# A nanobody against Immunity protein 53

The target, Immunity protein 53 from Pontibacter: MVFEFYLGGYGRDNNFNIILRDKNLYISTYHSIPLPEHFKLIQTDCDNDWLYLISYLKSCRWNKRYDSEILDGTQWELKVKGNGININSYGSNSYPQEFDEFLGILNRLIKSTGYSIVK

The starting nanobody: EVQLLESGGGLVQPGGSLRLSCAASGFTDDSYEESWVRQAPGKGPEWVSGIYVRFGSTYYADSVKGRFTISRDNSKNTLYLQMNSLRAEDTAVYYCAKRRLLVLDGKSSYRGQGTLVTVSS

The site lies mostly on the target's β-strands, which present aromatic side chains (Tyr6, Tyr30, Tyr90) among polar and acidic ones (Glu4, Asn17, Gln75, Glu77). Target loops add Tyr10, Ile33, Phe39 and Arg65. Both chains are numbered sequentially, without an antibody numbering scheme.

All structures here are computed rather than measured, as is every judgment of whether a swap raises, lowers or preserves binding. Each candidate is made by swapping nanobody residues in the running best, initially the starting sequence, and only improvements are carried forward.

1. With tyrosine in place of Glu33 in CDR1 and asparagine in place of Leu102 in CDR3, the candidate is predicted to bind worse than the running best. Neither nanobody can be placed reliably on the target, so no contact explains the loss.

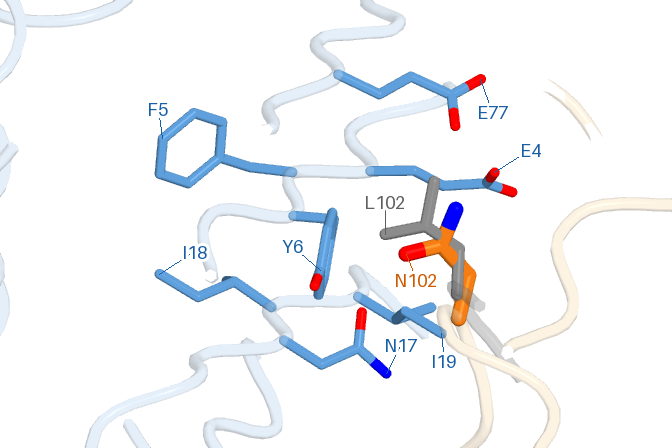
Asparagine (orange) in place of Leu102 (gray), with target residues including Glu4, Phe5 and Glu77 (blue). Throughout, dashed lines are the polar contacts of just the one model drawn; the discussion ignores those that don't recur across predictions.

2. Calculations indicate that threonine in place of Phe55 and isoleucine in place of Thr58, both in CDR2, favor complex formation. A well-defined complex now emerges. Thr55 hydrogen-bonds to target Gln75 and rests against target Tyr90 and Ser92, while Ile58 only grazes target Asp72. Threonine's hydroxyl, which phenylalanine lacks, is a plausible source of the gain, although neither swap is tested alone. Both are carried forward.

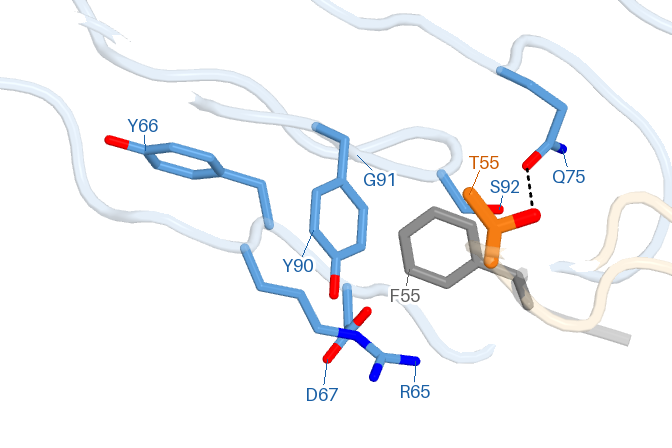
Threonine in place of Phe55, with target Gln75, Tyr90 and Ser92.

3. Once serine is put in place of Tyr52 in CDR2 and tryptophan in place of Leu104 in CDR3, the modelled interaction is severely undermined. Tyr52 lies against target Gly9 and Gln75, and Leu104 against target Ile19, Arg21 and Tyr26. The candidate has no dependable placement; a gap at one position or crowding at the other could be responsible.

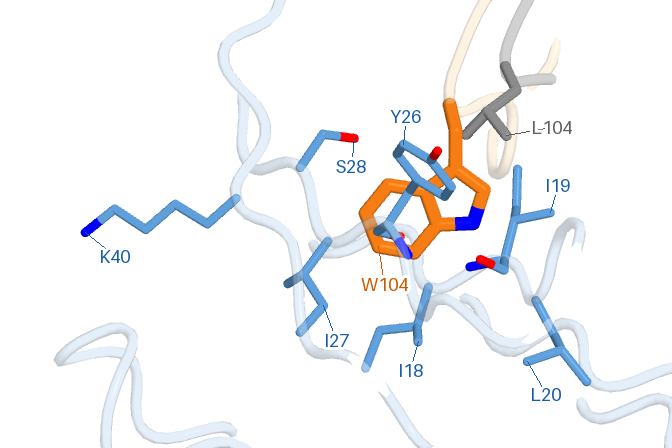
Tryptophan in place of Leu104, laid onto the earlier pose, with target Ile19, Tyr26 and Ser28.

4. With arginine in place of Ser31 in CDR1 and tyrosine in place of Thr55, predicted binding is about the same as for the running best. Position 31 trades a hydrogen bond to target Glu77 for a salt bridge to target Glu4. Tyr55 lacks the bond to target Gln75 but leans on target Arg65 and Tyr90. The nanobody shifts, and gains and losses appear to cancel. Neither swap is kept.

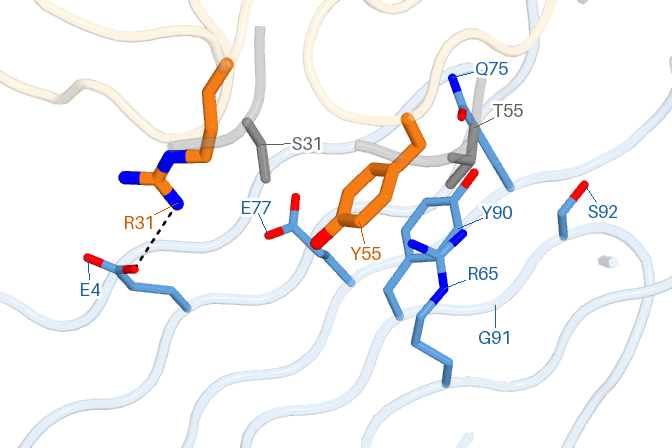
Tyrosine in place of Thr55 and arginine in place of Ser31, with target Glu4, Arg65, Glu77 and Tyr90.

5. Phenylalanine in place of Arg99 in CDR3 is calculated to disfavor complex formation. Arginine both lies against target Tyr30 and hydrogen-bonds to it. A phenyl ring could supply packing but not the bond, which may explain the loss, though the candidate's own position on the target is uncertain.

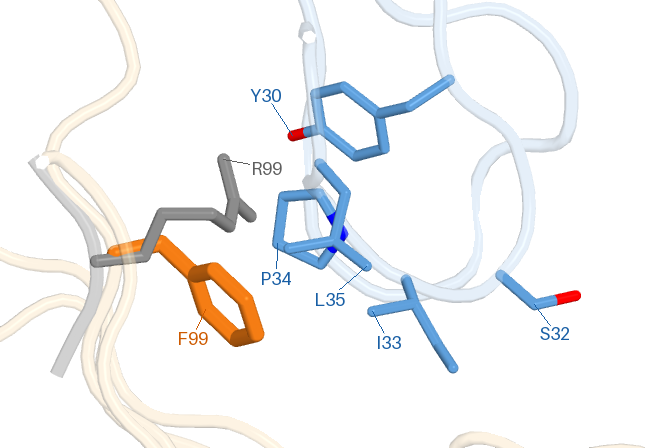
Phenylalanine in place of Arg99, with target Tyr30, Ser32 and Ile33.

6. Once proline stands in place of Leu104, the modelled interaction is strengthened. Proline gives up leucine's packing and only brushes target Glu4 and Ile19, so its own contacts do not explain the gain. Its ring may restrain CDR3 in a useful shape: nanobody Leu101 now meets target Glu77, although some CDR2 contacts lapse. Pro104 joins the running best.

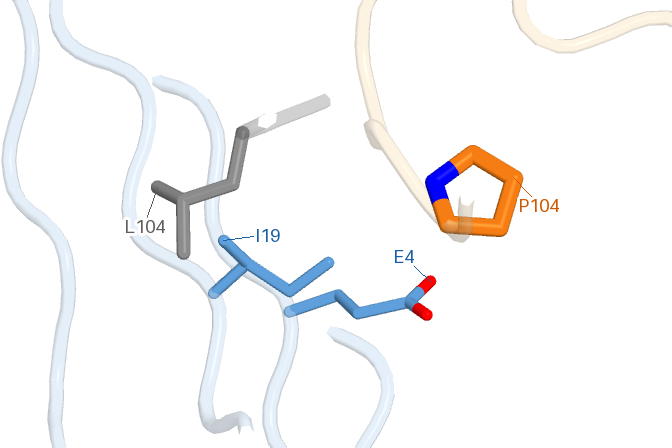
Proline in place of Leu104, with the old nanobody laid onto the new pose beside target Glu4 and Ile19.

7. According to the prediction, the candidate with threonine in place of Tyr52 and phenylalanine in place of Thr55 binds far worse. In the running best, Tyr52 hydrogen-bonds to the backbone of target Tyr10, and Thr55 to target Gln75 and Arg65. No reliable complex remains. Threonine probably lacks tyrosine's reach, and phenylalanine has no hydroxyl to offer target Gln75.

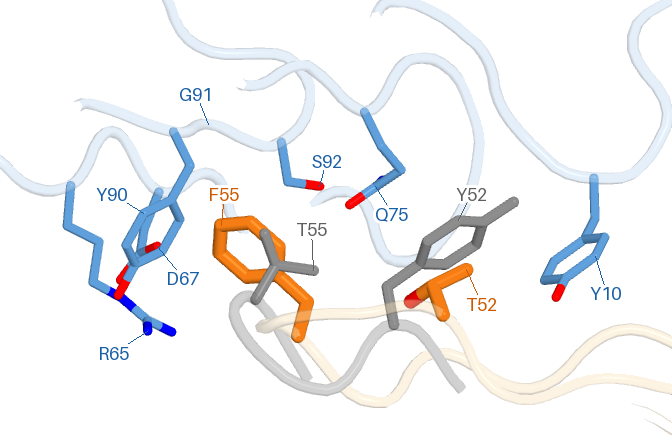
Phenylalanine in place of Thr55 and threonine in place of Tyr52, with target Tyr10, Gln75 and Tyr90.

8. Calculations indicate that leucine in place of Ser31 strongly disfavors complex formation. Serine hydrogen-bonds to target Glu77, whereas the candidate cannot be positioned with confidence. A bulky hydrocarbon probably suits this acidic neighborhood poorly; the arginine of candidate 4, though also large, can pair with a carboxylate.

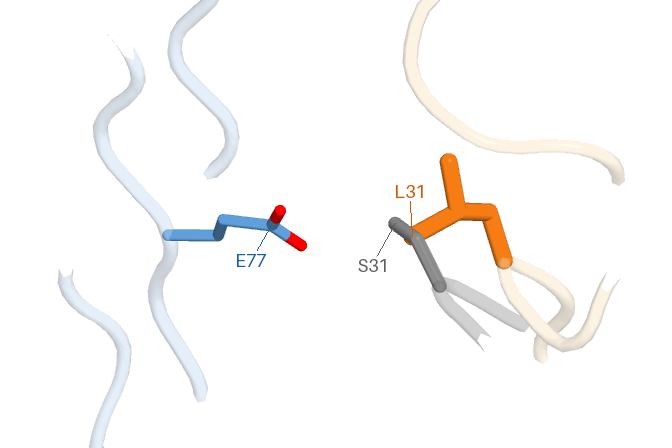
Leucine in place of Ser31, with target Glu77.

9. With asparagine in place of Ser57 in CDR2 and leucine in place of Pro104, the modelled interaction is greatly weakened. Asn57 exchanges serine's hydrogen bond to target Gln75 for bonds to target Ser92 and the Leu71 backbone, and Leu104 regains its packing. However, the nanobody shifts, breaking the bonds from Tyr52 to target Tyr10 and from Thr55 to target Arg65. Candidate 6 suggests that removing proline contributes to the loss.

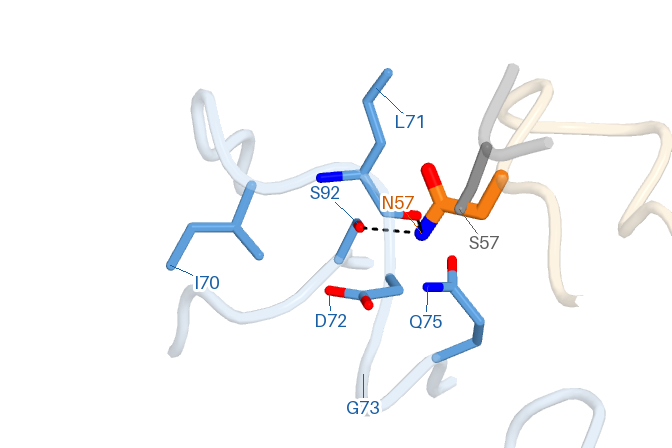
Asparagine in place of Ser57, with target Leu71, Gln75 and Ser92.

10. The candidate with leucine in place of Arg54 in CDR2 is predicted to bind far worse than the running best. Arginine forms a salt bridge with target Glu77 and lies against target Tyr90. Leucine has no charge with which to answer the carboxylate, a likely reason why no well-defined complex is found.

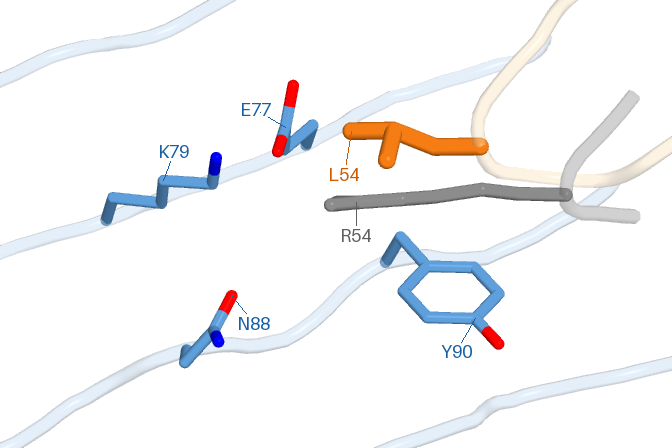
Leucine in place of Arg54, with target Glu77, Lys79 and Tyr90.

11. Lysine in place of Tyr59 in CDR2 and glutamine in place of Arg100 in CDR3 are calculated to disfavor complex formation strongly. Lys59 keeps the contact with target Tyr10 and adds target Asp72, while either residue at 100 merely skims target Asn17. These local changes explain little. The cost may lie in an overall shift that separates framework Trp47 from target Ile33 and Pro34.

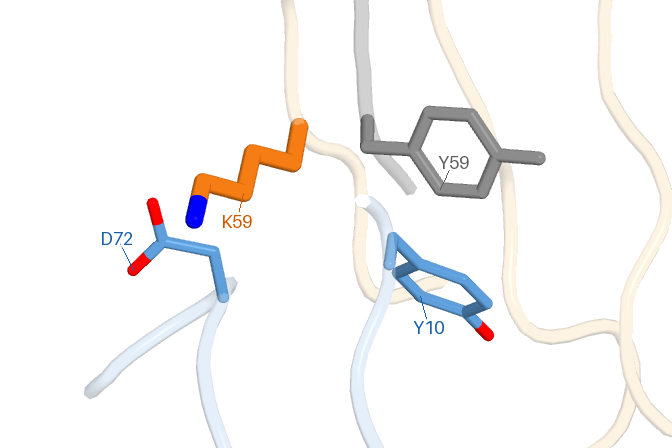
Lysine in place of Tyr59, with target Tyr10 and Asp72.

12. Once CDR3 has glycine in place of Val103 and tyrosine in place of Pro104, the predicted interaction is strengthened. Glycine gives up valine's contact with target Asn17, but Tyr104 takes it over and also reaches target Phe39. Nanobody Tyr52 now bonds to target Tyr6 instead of Tyr10, and nanobody Glu33 bonds to target Tyr30. Glycine's flexibility may let the new ring settle beside an aromatic partner. The swaps are carried forward as a pair.

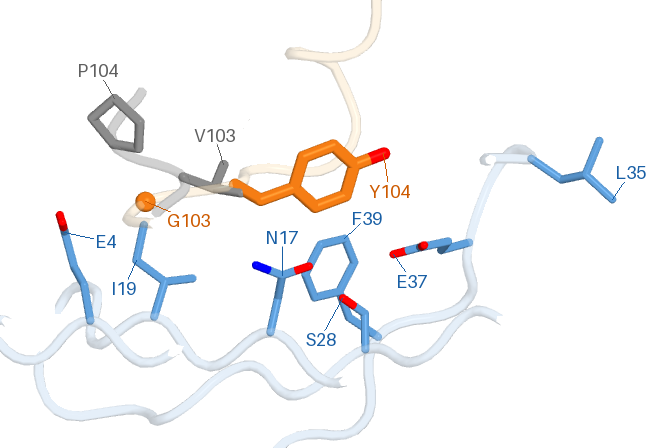
Tyrosine in place of Pro104 and glycine in place of Val103, with the old nanobody laid onto the new pose beside target Asn17, Ile19 and Phe39.

13. With asparagine in place of Arg54 and valine in place of Leu102, predicted binding is far worse. Asn54 reduces the salt bridge with target Glu77 to a hydrogen bond. Val102 retains most of leucine's neighbors but meets target Lys79 instead of Leu78. Nanobody Arg100 also comes close to that lysine, so lost attraction and new repulsion may both count.

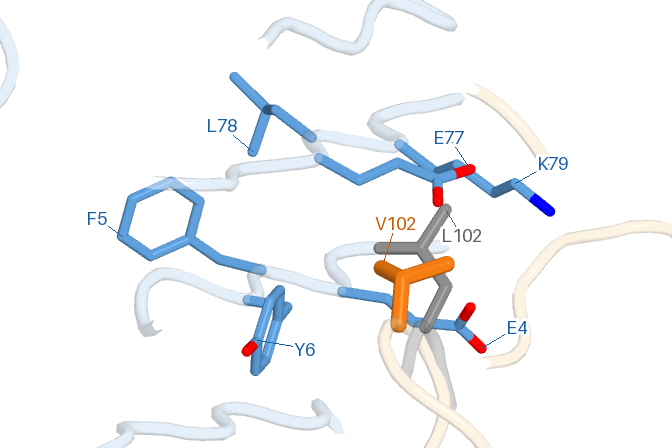
Valine in place of Leu102, with target Phe5, Glu77, Leu78 and Lys79.

14. Calculations indicate that leucine in place of Arg54 with tyrosine in place of Thr55 strongly disfavors complex formation. Leu54 touches target Glu77 and Tyr90 but cannot form the salt bridge. Tyr55 packs broadly and hydrogen-bonds to target Asp67 instead of Gln75. This apparently fails to repay the cost of leucine seen in candidate 10.

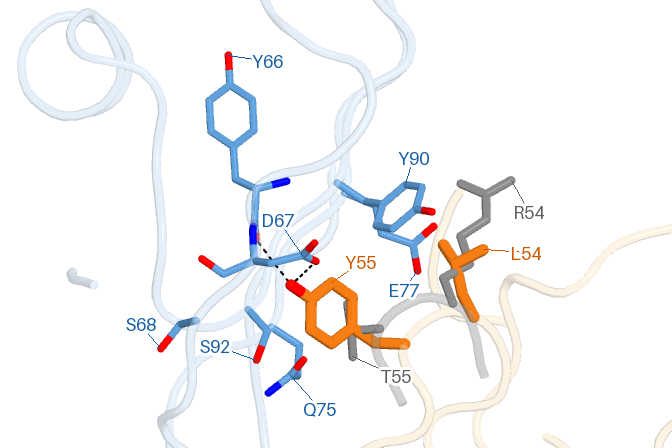
Tyrosine in place of Thr55 and leucine in place of Arg54, with target Asp67, Gln75, Glu77 and Tyr90.

15. Once valine is in place of Leu101 in CDR3, the modelled interaction is severely undermined. Both residues touch target Tyr6 and Glu77 and bond through their backbone to target Asn17, so the local contacts leave the large loss unexplained. The shorter, β-branched valine may fit less snugly; elsewhere, nanobody Thr55 loses its bond to target Arg65.

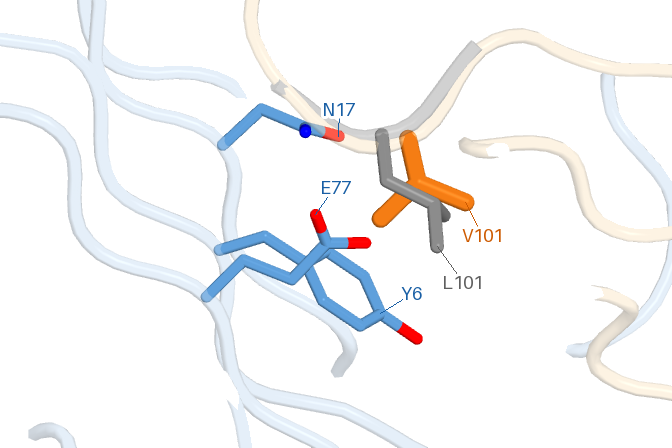
Valine in place of Leu101, with target Tyr6, Asn17 and Glu77.

16. According to the prediction, the candidate with alanine in place of Tyr52 and histidine in place of Gly103 binds far worse. Its placement is unresolved. A methyl group can hardly reproduce tyrosine's bond to target Tyr6 or its packing against target Tyr6 and Gln75, and histidine may crowd the spot where glycine skirts target Glu4 and Ile19.

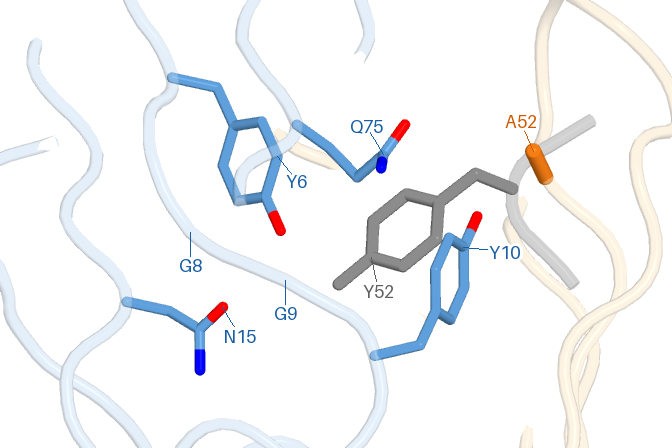
Alanine in place of Tyr52, with target Tyr6, Tyr10 and Gln75.

17. Valine in place of Tyr52 and threonine in place of Tyr104 are computed to disfavor complex formation strongly. Val52 still reaches target Gln75 but not Tyr6, while Thr104 loses target Phe39 and only grazes target Asn17 and Ile19. A new salt bridge from nanobody Asp105 to target Arg21 seems insufficient to replace the aromatic contacts.

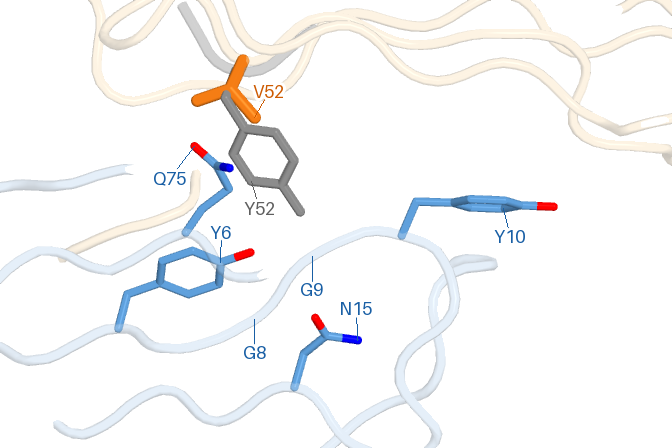
Valine in place of Tyr52, with target Tyr6, Gly9 and Gln75.

18. With methionine in place of Arg54, the predicted interaction is weakened. Methionine still lies against target Tyr90, but the salt bridge to target Glu77 disappears, as does the hold of nanobody Tyr52 on target Tyr6. Its flexible chain may imitate arginine better than leucine does, yet packing without charge appears insufficient.

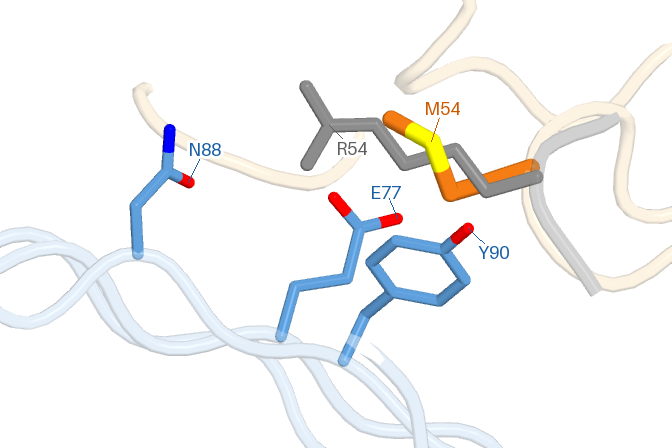
Methionine in place of Arg54, with target Glu77, Asn88 and Tyr90.

19. The candidate with alanine in place of Ser57 and leucine in place of Tyr104 is predicted to bind worse. Alanine forfeits serine's hydrogen bonds to target Gln75 and the backbone of target Leu71. Leucine keeps target Asn17 but no longer meets target Phe39. Either loss could account for the result.

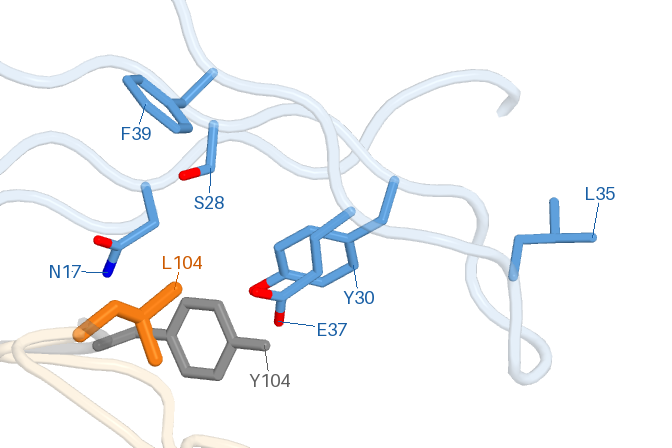
Leucine in place of Tyr104, with target Asn17, Tyr30 and Phe39.

The best design overall is candidate 12, which is predicted to bind far better than the start. It differs from the starting nanobody in carrying Thr55, Ile58, Gly103 and Tyr104.

Its sequence: EVQLLESGGGLVQPGGSLRLSCAASGFTDDSYEESWVRQAPGKGPEWVSGIYVRTGSIYYADSVKGRFTISRDNSKNTLYLQMNSLRAEDTAVYYCAKRRLLGYDGKSSYRGQGTLVTVSS

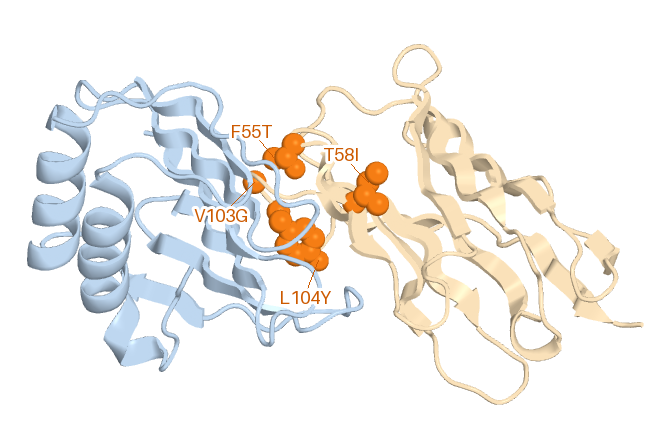
The final complex, with the target pale blue, the nanobody pale orange and the side chains that differ from the start as orange spheres.

The predictions favor a nanobody that engages this target mainly through CDR2 and CDR3. In CDR2, they favor a positive charge at 54, where arginine pairs with target Glu77 while lying against target Tyr90. Small hydroxyl side chains at 55 and 57 suit target Gln75, and tyrosine at 52 offers both a ring and a hydrogen bond to target Tyr6. The preferences at 52, 55 and 57 rest on paired swaps and are less certain.

In CDR3, the predictions favor arginine at 99 against target Tyr30 and leucine at 101 against target Tyr6 and Glu77. Paired swaps also support leucine at 102, and glycine at 103 followed by a tyrosine that reaches target Asn17 and Phe39. Nanobody Ser31 and Glu33 add hydrogen bonds, Tyr59 meets target Tyr10, and framework Pro45 and Trp47 cover target Ile33.

The changes to avoid, on these predictions, are removing the charge at 54, putting a hydrocarbon side chain at 31 or 99, and shrinking Tyr52 or Leu101. New contacts at one position are a poor guide to predicted binding when they come at the expense of those elsewhere.